The target is a PTS EIIB type-4 domain-containing protein from Lactobacillales, a member of a family involved in bacterial sugar uptake. The binding site is a helix with a largely nonpolar face, together with nearby loops, and the binder is a 91-residue minibinder.

Target sequence: MTVVGARIDNRLLHGIVATSWAPRSNANRVMVIDDEVADNPVEKQAMRLGRPTGMATSIISRRVALENFKKHKYDRQRVFIVSKTPEVFLDLINSGVKISELILGGTLTYEGAIKVTNRAYIKKEQLSVYQQILDKECTIISQYVPNDKKIDVSKFIKRSE

Starting binder sequence: MTEEEWIEAVLKLYAEFAQERFKKAEKEIEDEEELQEKKREIMREFLKSLRQYMKDVFIIPRAETNRRVKNYLKRKGLKELLDKFKLVKDD

This is the structural model for those sequences.
């Protein structure tokens, strides 16, 4: 499997992803996994306008992504994946997609959520999802831009026992 | 592509989709009052989506997005879209 980057970002394919994160990973495909955008033709086409030069672009639902990876559609590619939620990445990992590092790049702010940075929060109901990702030998770090200090997200997830 | 060229392309894309939806409604709806209400609803849907895109991708607030839409529609002579925009921009 050829996933060379994985990022949680509530803004999906925006400037920092298109100009920094996806190119730095040496990806030749940027993949947005989001059910809402995948089902809206104008939003889908608008997001394609932001693709990095020289990269193929996928804007697909969670179900289509899981199906395509199962069919080995991307075996000869280097894929950078962005989605809004950790659940997407856990589903991919559980289906057999190798993801060794997940970047918590940006989320909405949520009342009662665990603050990792000014831009990245963890919902308490998602702690189990993040823990399961960690249990699958996938490290989780938080960075907004590549030059930011890497923050080990596991410290925010672990329980004292 | 520069940010301004990207913004122009997004405005063009949204305007083209709205026009196609207006044409489809014209073929399907015979009652004039019902047709005009449908066109207003189409414009509301497209503005809501466009405003979210402009905010998310370019960090452009609602007021500036409205100004850019108005100026784009005027510059391109898209009178019917402009008229509906003016009717719904504050919804």
């Amino acid at each position: 499997m050829t996933v060379v980057g994985a990022r949680i970002d509530n803004r999906l394919l925006h400037g920092i992803v298109a100009t920094s994160w996806a190119p730095r990973s040496n990806a030749n495909r940027v993949m947005v996994i989001d059910d809402e955008v995948a089902d809206n033709p104008v939003e889908k086409q608008a997001m394609r306008l932001g693709r990095p030069t020289g990269m193929a672009t996928s804007i697909i639902s969670r179900r289509v992504a899981l199906e395509n990876f199962k069919k080995h559609k991307y075996d000869r590619q280097r894929v950078f994946i962005v989605s809004k939620t950790p659940e997407v990445f856990l589903d991919l990992i559980n289906s057999g997609v190798k993801i060794s590092e997940l970047i918590l790049g940006g989320t909405l702010t949520y009342e009662g959520a665990i603050k990792v940075t000014n831009r990245a929060y963890i919902k308490k109901e998602q702690l189990s999802v993040y823990q399961q990702i960690l249990d699958k030998e996938c490290t989780i770090i938080s960075q907004y831009v590549p030059n930011d200090k890497k923050i080990d997200v596991s410290k925010f997830i672990k329980r004292s026992e | 592509m520069t940010e301004e060229e990207w913004i122009e392309a997004v405005l063009k894309l949204y305007a083209e989709f709205a026009q196609e939806r207006f044409k489809k409604a014209e073929k399907e709806i015979e009652d004039e009052e019902e047709l005009q209400e449908k066109k207003r609803e189409i414009m509301r849907e497209f503005l809501k989506s466009l405003r979210q895109y402009m905010k998310d991708v370019f960090i452009i607030p609602r007021a500036e997005t409205n100004r850019r839409v108005k100026n784009y529609l005027k510059r391109k002579g898209l009178k019917e879209l402009l008229d509906k925009f003016k009717l719904v921009k504050d919804d």

All structures and binding effects here come from computation, not measurement. Each variant is built on the current lead and compared with it, beginning with the starting design.

## Variant 1: F17I

F17I ranks far worse than the start. Phe17, on the binder's first helix, rests against target Pro41, Val42 and Gln45. With isoleucine there is no reliable pose, suggesting that the starting design depends on the ring's broad contact.

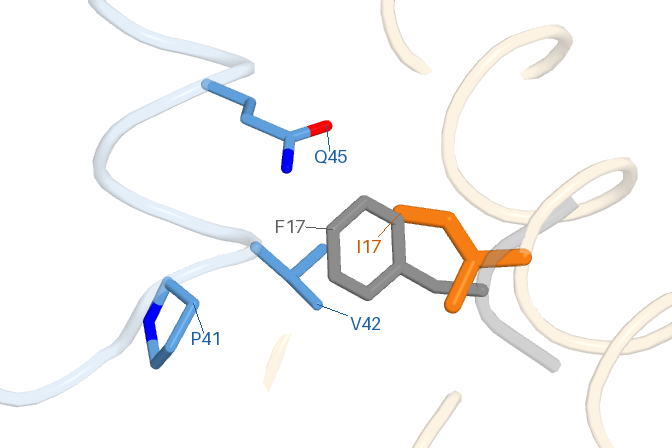
F17I beside target Pro41, Val42 and Gln45, with the old side chain gray, the new one orange and target residues blue. Throughout, dashed lines are the polar contacts of just the one model drawn; the description keeps to bonds found in a majority of the models.

## Variant 2: F17V

F17V is predicted to weaken binding sharply. The binder cannot be placed with confidence, perhaps because valine covers less of the same patch and this design has too little support elsewhere.

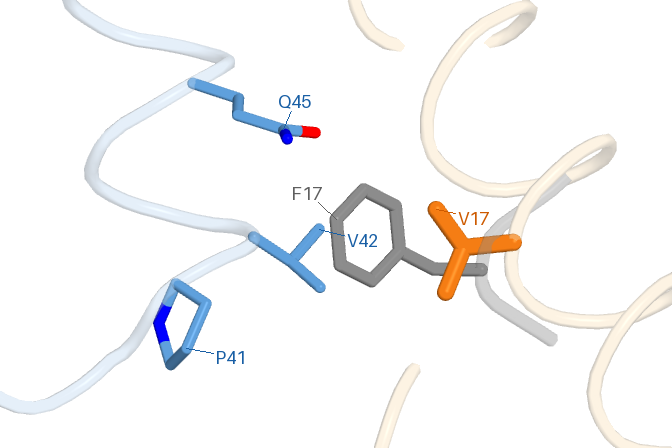
F17V beside target Pro41, Val42 and Gln45.

## Variant 3: Y53V

Y53V ranks worse. Tyr53, on the binder's second helix, packs against target Ala46 and hydrogen-bonds to its backbone. Valine has neither ring nor hydroxyl, and its uncertain pose cannot show which loss matters.

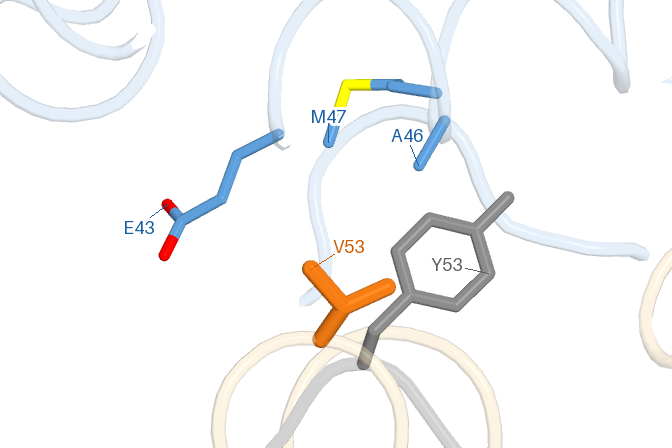
Y53V with target Glu43, Ala46 and Met47.

## Variant 4: L13F and F17Y

Together, L13F and F17Y are predicted to be very harmful. Binder Leu13 lies against target Val42, Gln45 and Ala46, one helical turn from Phe17. Enlarging both may crowd the interface, but no dependable pose emerges and neither mutation can be blamed alone.

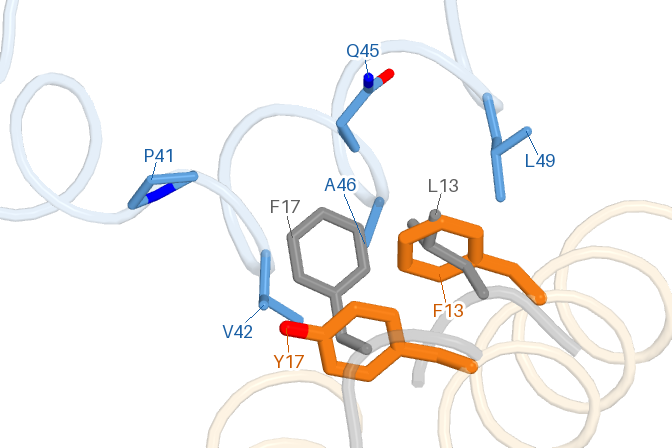
L13F and F17Y with target Pro41, Val42, Gln45, Ala46 and Leu49.

## Variant 5: W6K

With W6K, the design ranks far worse. Trp6, on the binder's first helix, covers target Leu49 and Gly50. A flat ring suits the backbone exposed at a glycine, and flexible, charged lysine is probably a poor substitute. The variant has no convincing placement.

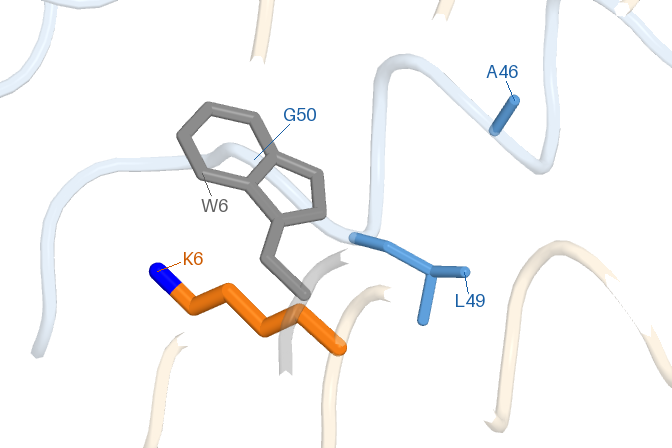
W6K near target Ala46, Leu49 and Gly50.

## Variant 6: W6Y and A9I

Combining W6Y with A9I is predicted to weaken binding. Tyrosine offers a smaller ring to target Leu49 and Gly50, while isoleucine adds bulk where binder Ala9 only grazes Leu49. The pose is uncertain, and either mutation could be responsible.

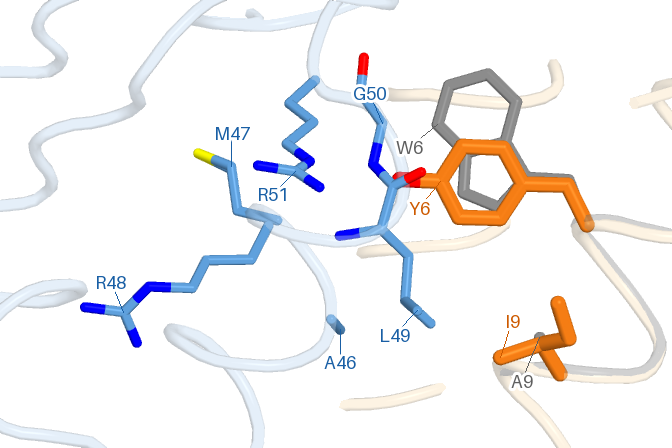
W6Y and A9I laid onto the earlier design's pose, with target Ala46 through Arg51.

## Variant 7: Q52R

Q52R is predicted to strengthen binding. Gln52, on the binder's second helix, has no consistent target contact, whereas arginine forms salt bridges with target Glu36 and Glu43. Its length and positive charge likely suit this acidic pair. Binder Val10 also gains packing against target Ala46. This variant becomes the current lead.

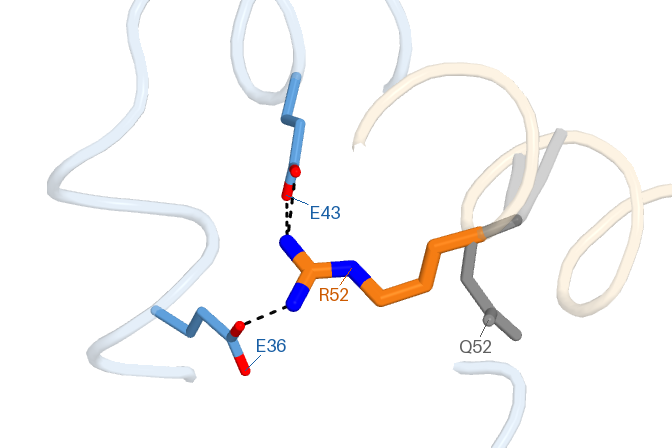
Q52R with target Glu36 and Glu43.

## Variant 8: Y53F

Y53F ranks better. Phenylalanine gives up the hydrogen bond to the backbone of target Ala46 but stays against Ala46 and Met47. Binder Trp6 now hydrogen-bonds to that backbone and also touches Met47, which may more than repay the lost hydroxyl. The current lead now carries Q52R and Y53F.

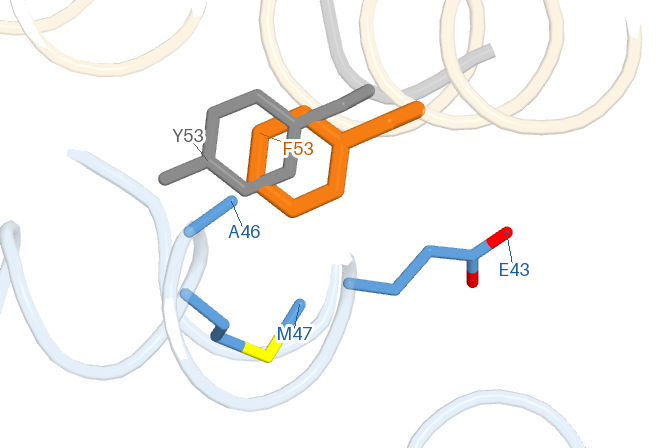
Y53F with target Glu43, Ala46 and Met47.

## Variant 9: V57L

V57L is predicted to be harmless, ranking about the same. Either residue, on the binder's second helix, touches target His14 and hydrogen-bonds to Arg11. That bond uses the binder's backbone, which may explain why a larger side chain adds nothing. Val57 stays.

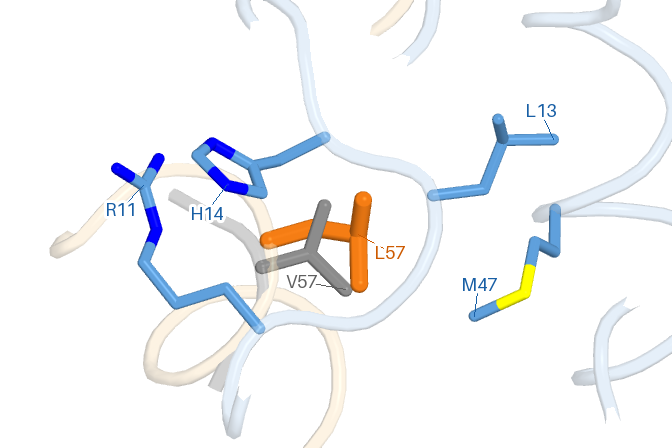
V57L among target Arg11, Leu13, His14 and Met47.

## Variant 10: F17V and D56G

The pairing of F17V and D56G is predicted to be helpful. Binder Val17 keeps contact with target Val42 but loses Pro41 and Gln45. On the second helix, Asp56 forms a salt bridge with target Lys84 in the current lead, while glycine merely brushes Asn10 and Arg11. Elsewhere, binder Trp6 gains contact with target Leu13, and binder Leu13 with target Leu49.

The local losses do not explain the improvement, though the binder may settle more favorably overall. F17V alone ranks far worse in the starting design, so the difference could lie in D56G, the two mutations already adopted, or both. The pair joins the current lead.

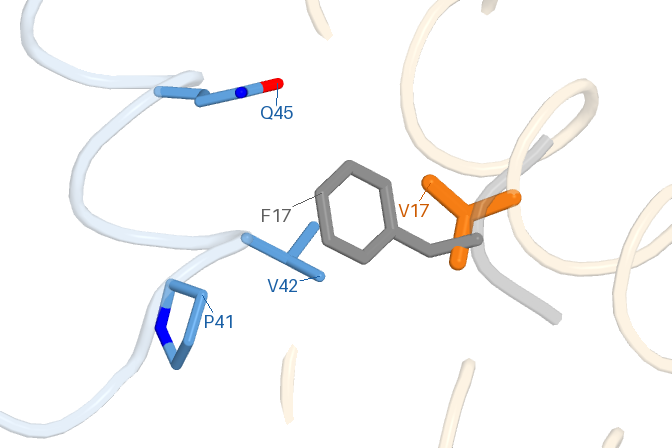
F17V with target Pro41, Val42 and Gln45.

## Variant 11: A9K

A9K leaves the ranking essentially unchanged. Like alanine, lysine at this first-helix position only skims target Leu49, so its charge can probably remain in water. The current lead keeps Ala9.

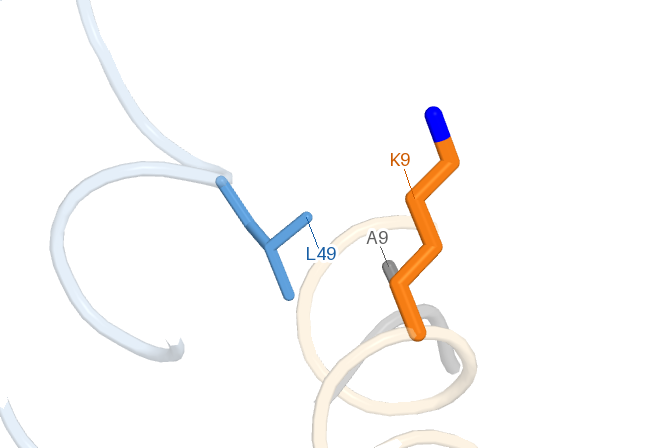
A9K beside target Leu49.

## Variant 12: I59G

I59G is predicted to be harmful. Ile59, in a binder loop, leans on target Arg11, which glycine hardly reaches. Lost packing is the likely cost, possibly along with a more flexible loop.

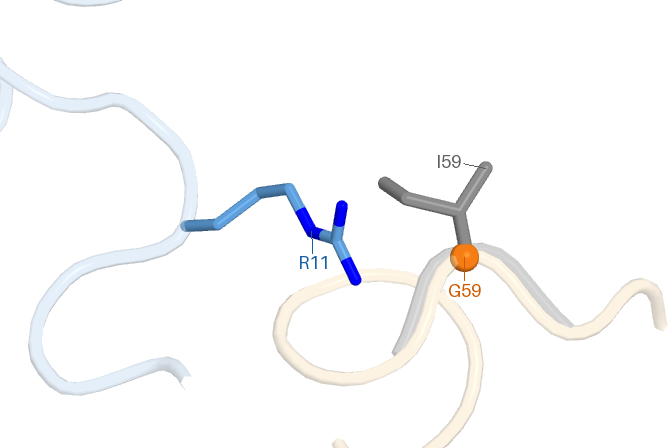
I59G beside target Arg11.

## Variant 13: V10E and F53L

V10E plus F53L ranks far worse. Binder Val10 and Phe53 both meet target Ala46, and the ring also contacts Glu43 and Met47. Burying a charge and removing the ring could each hurt, but this variant has no trustworthy pose and does not separate them.

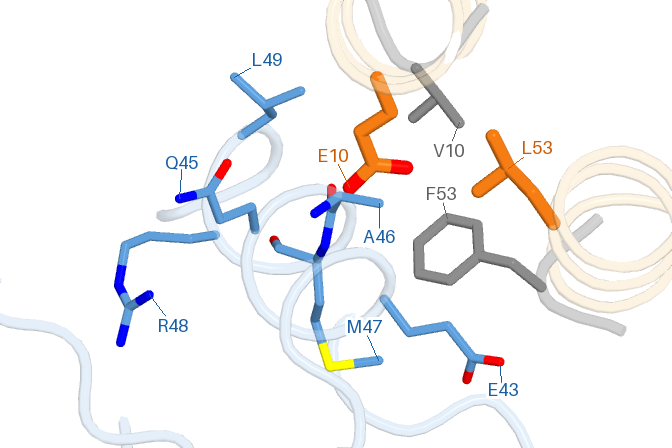
V10E and F53L laid onto the earlier design's pose, with target Glu43 and Gln45 through Leu49.

## Variant 14: F53I

F53I is predicted to weaken binding. Isoleucine retains contact with target Glu43 but loses Ala46 and Met47, and binder Trp6 loses target Leu13. Alongside Y53V, this suggests that position 53 needs the reach of an aromatic ring.

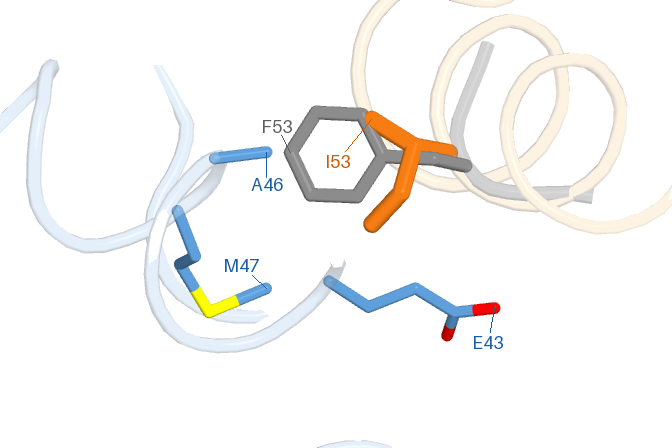
F53I with target Glu43, Ala46 and Met47.

## Variant 15: W6N and V17N

Carrying W6N and V17N, the design ranks far worse. Binder Trp6 spans target Leu13, His14, Met47, Leu49 and Gly50, while Val17 touches target Val42. Small, polar asparagines probably suit these mostly nonpolar surfaces poorly. No clear pose results, and each mutation's share is unknown.

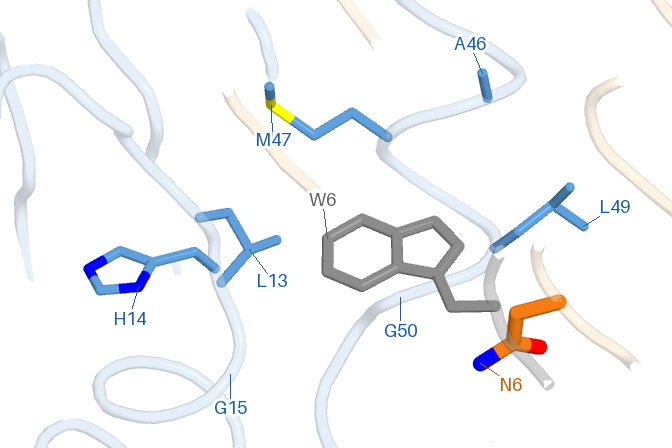
W6N with target Leu13, His14, Gly15, Ala46, Met47, Leu49 and Gly50.

## What this target wants

The best design is variant 10, carrying F17V, Q52R, Y53F and D56G. It ranks far better than the start, and its interface is predicted with confidence.

Final binder sequence: MTEEEWIEAVLKLYAEVAQERFKKAEKEIEDEEELQEKKREIMREFLKSLRRFMKGVFIIPRAETNRRVKNYLKRKGLKELLDKFKLVKDD

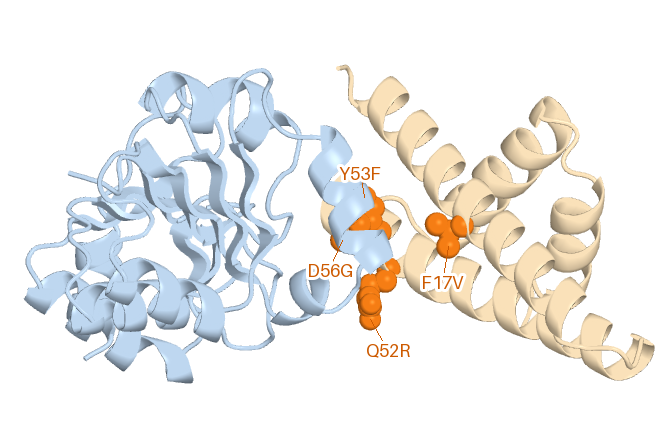
The whole final complex, with the target pale blue, the binder pale orange and side chains that differ from the start as orange spheres.

The predictions favor a nonpolar stripe along the binder's first helix. Trp6 bridges the target's helix and loop and hydrogen-bonds to the Ala46 backbone, while binder Val10, Leu13, Tyr14 and Val17 together cover target Val42, Gln45, Ala46 and Leu49. Valine at position 17 fares well only alongside the other three mutations.

On the second helix, they favor arginine at 52 opposite target Glu43, and phenylalanine at 53 over target Ala46 and Met47. Target Arg11 is met by the binder's Val57 backbone and nonpolar Ile59 side chain.

Lysine at binder position 9 and leucine at 57 appear neutral. The predictions argue against replacing Trp6, removing the ring at 53 or stripping the side chain from 59. Less firmly, since the evidence comes from paired mutations, they also discourage polar residues at 10 and 17, and enlarging 13 and 17 together.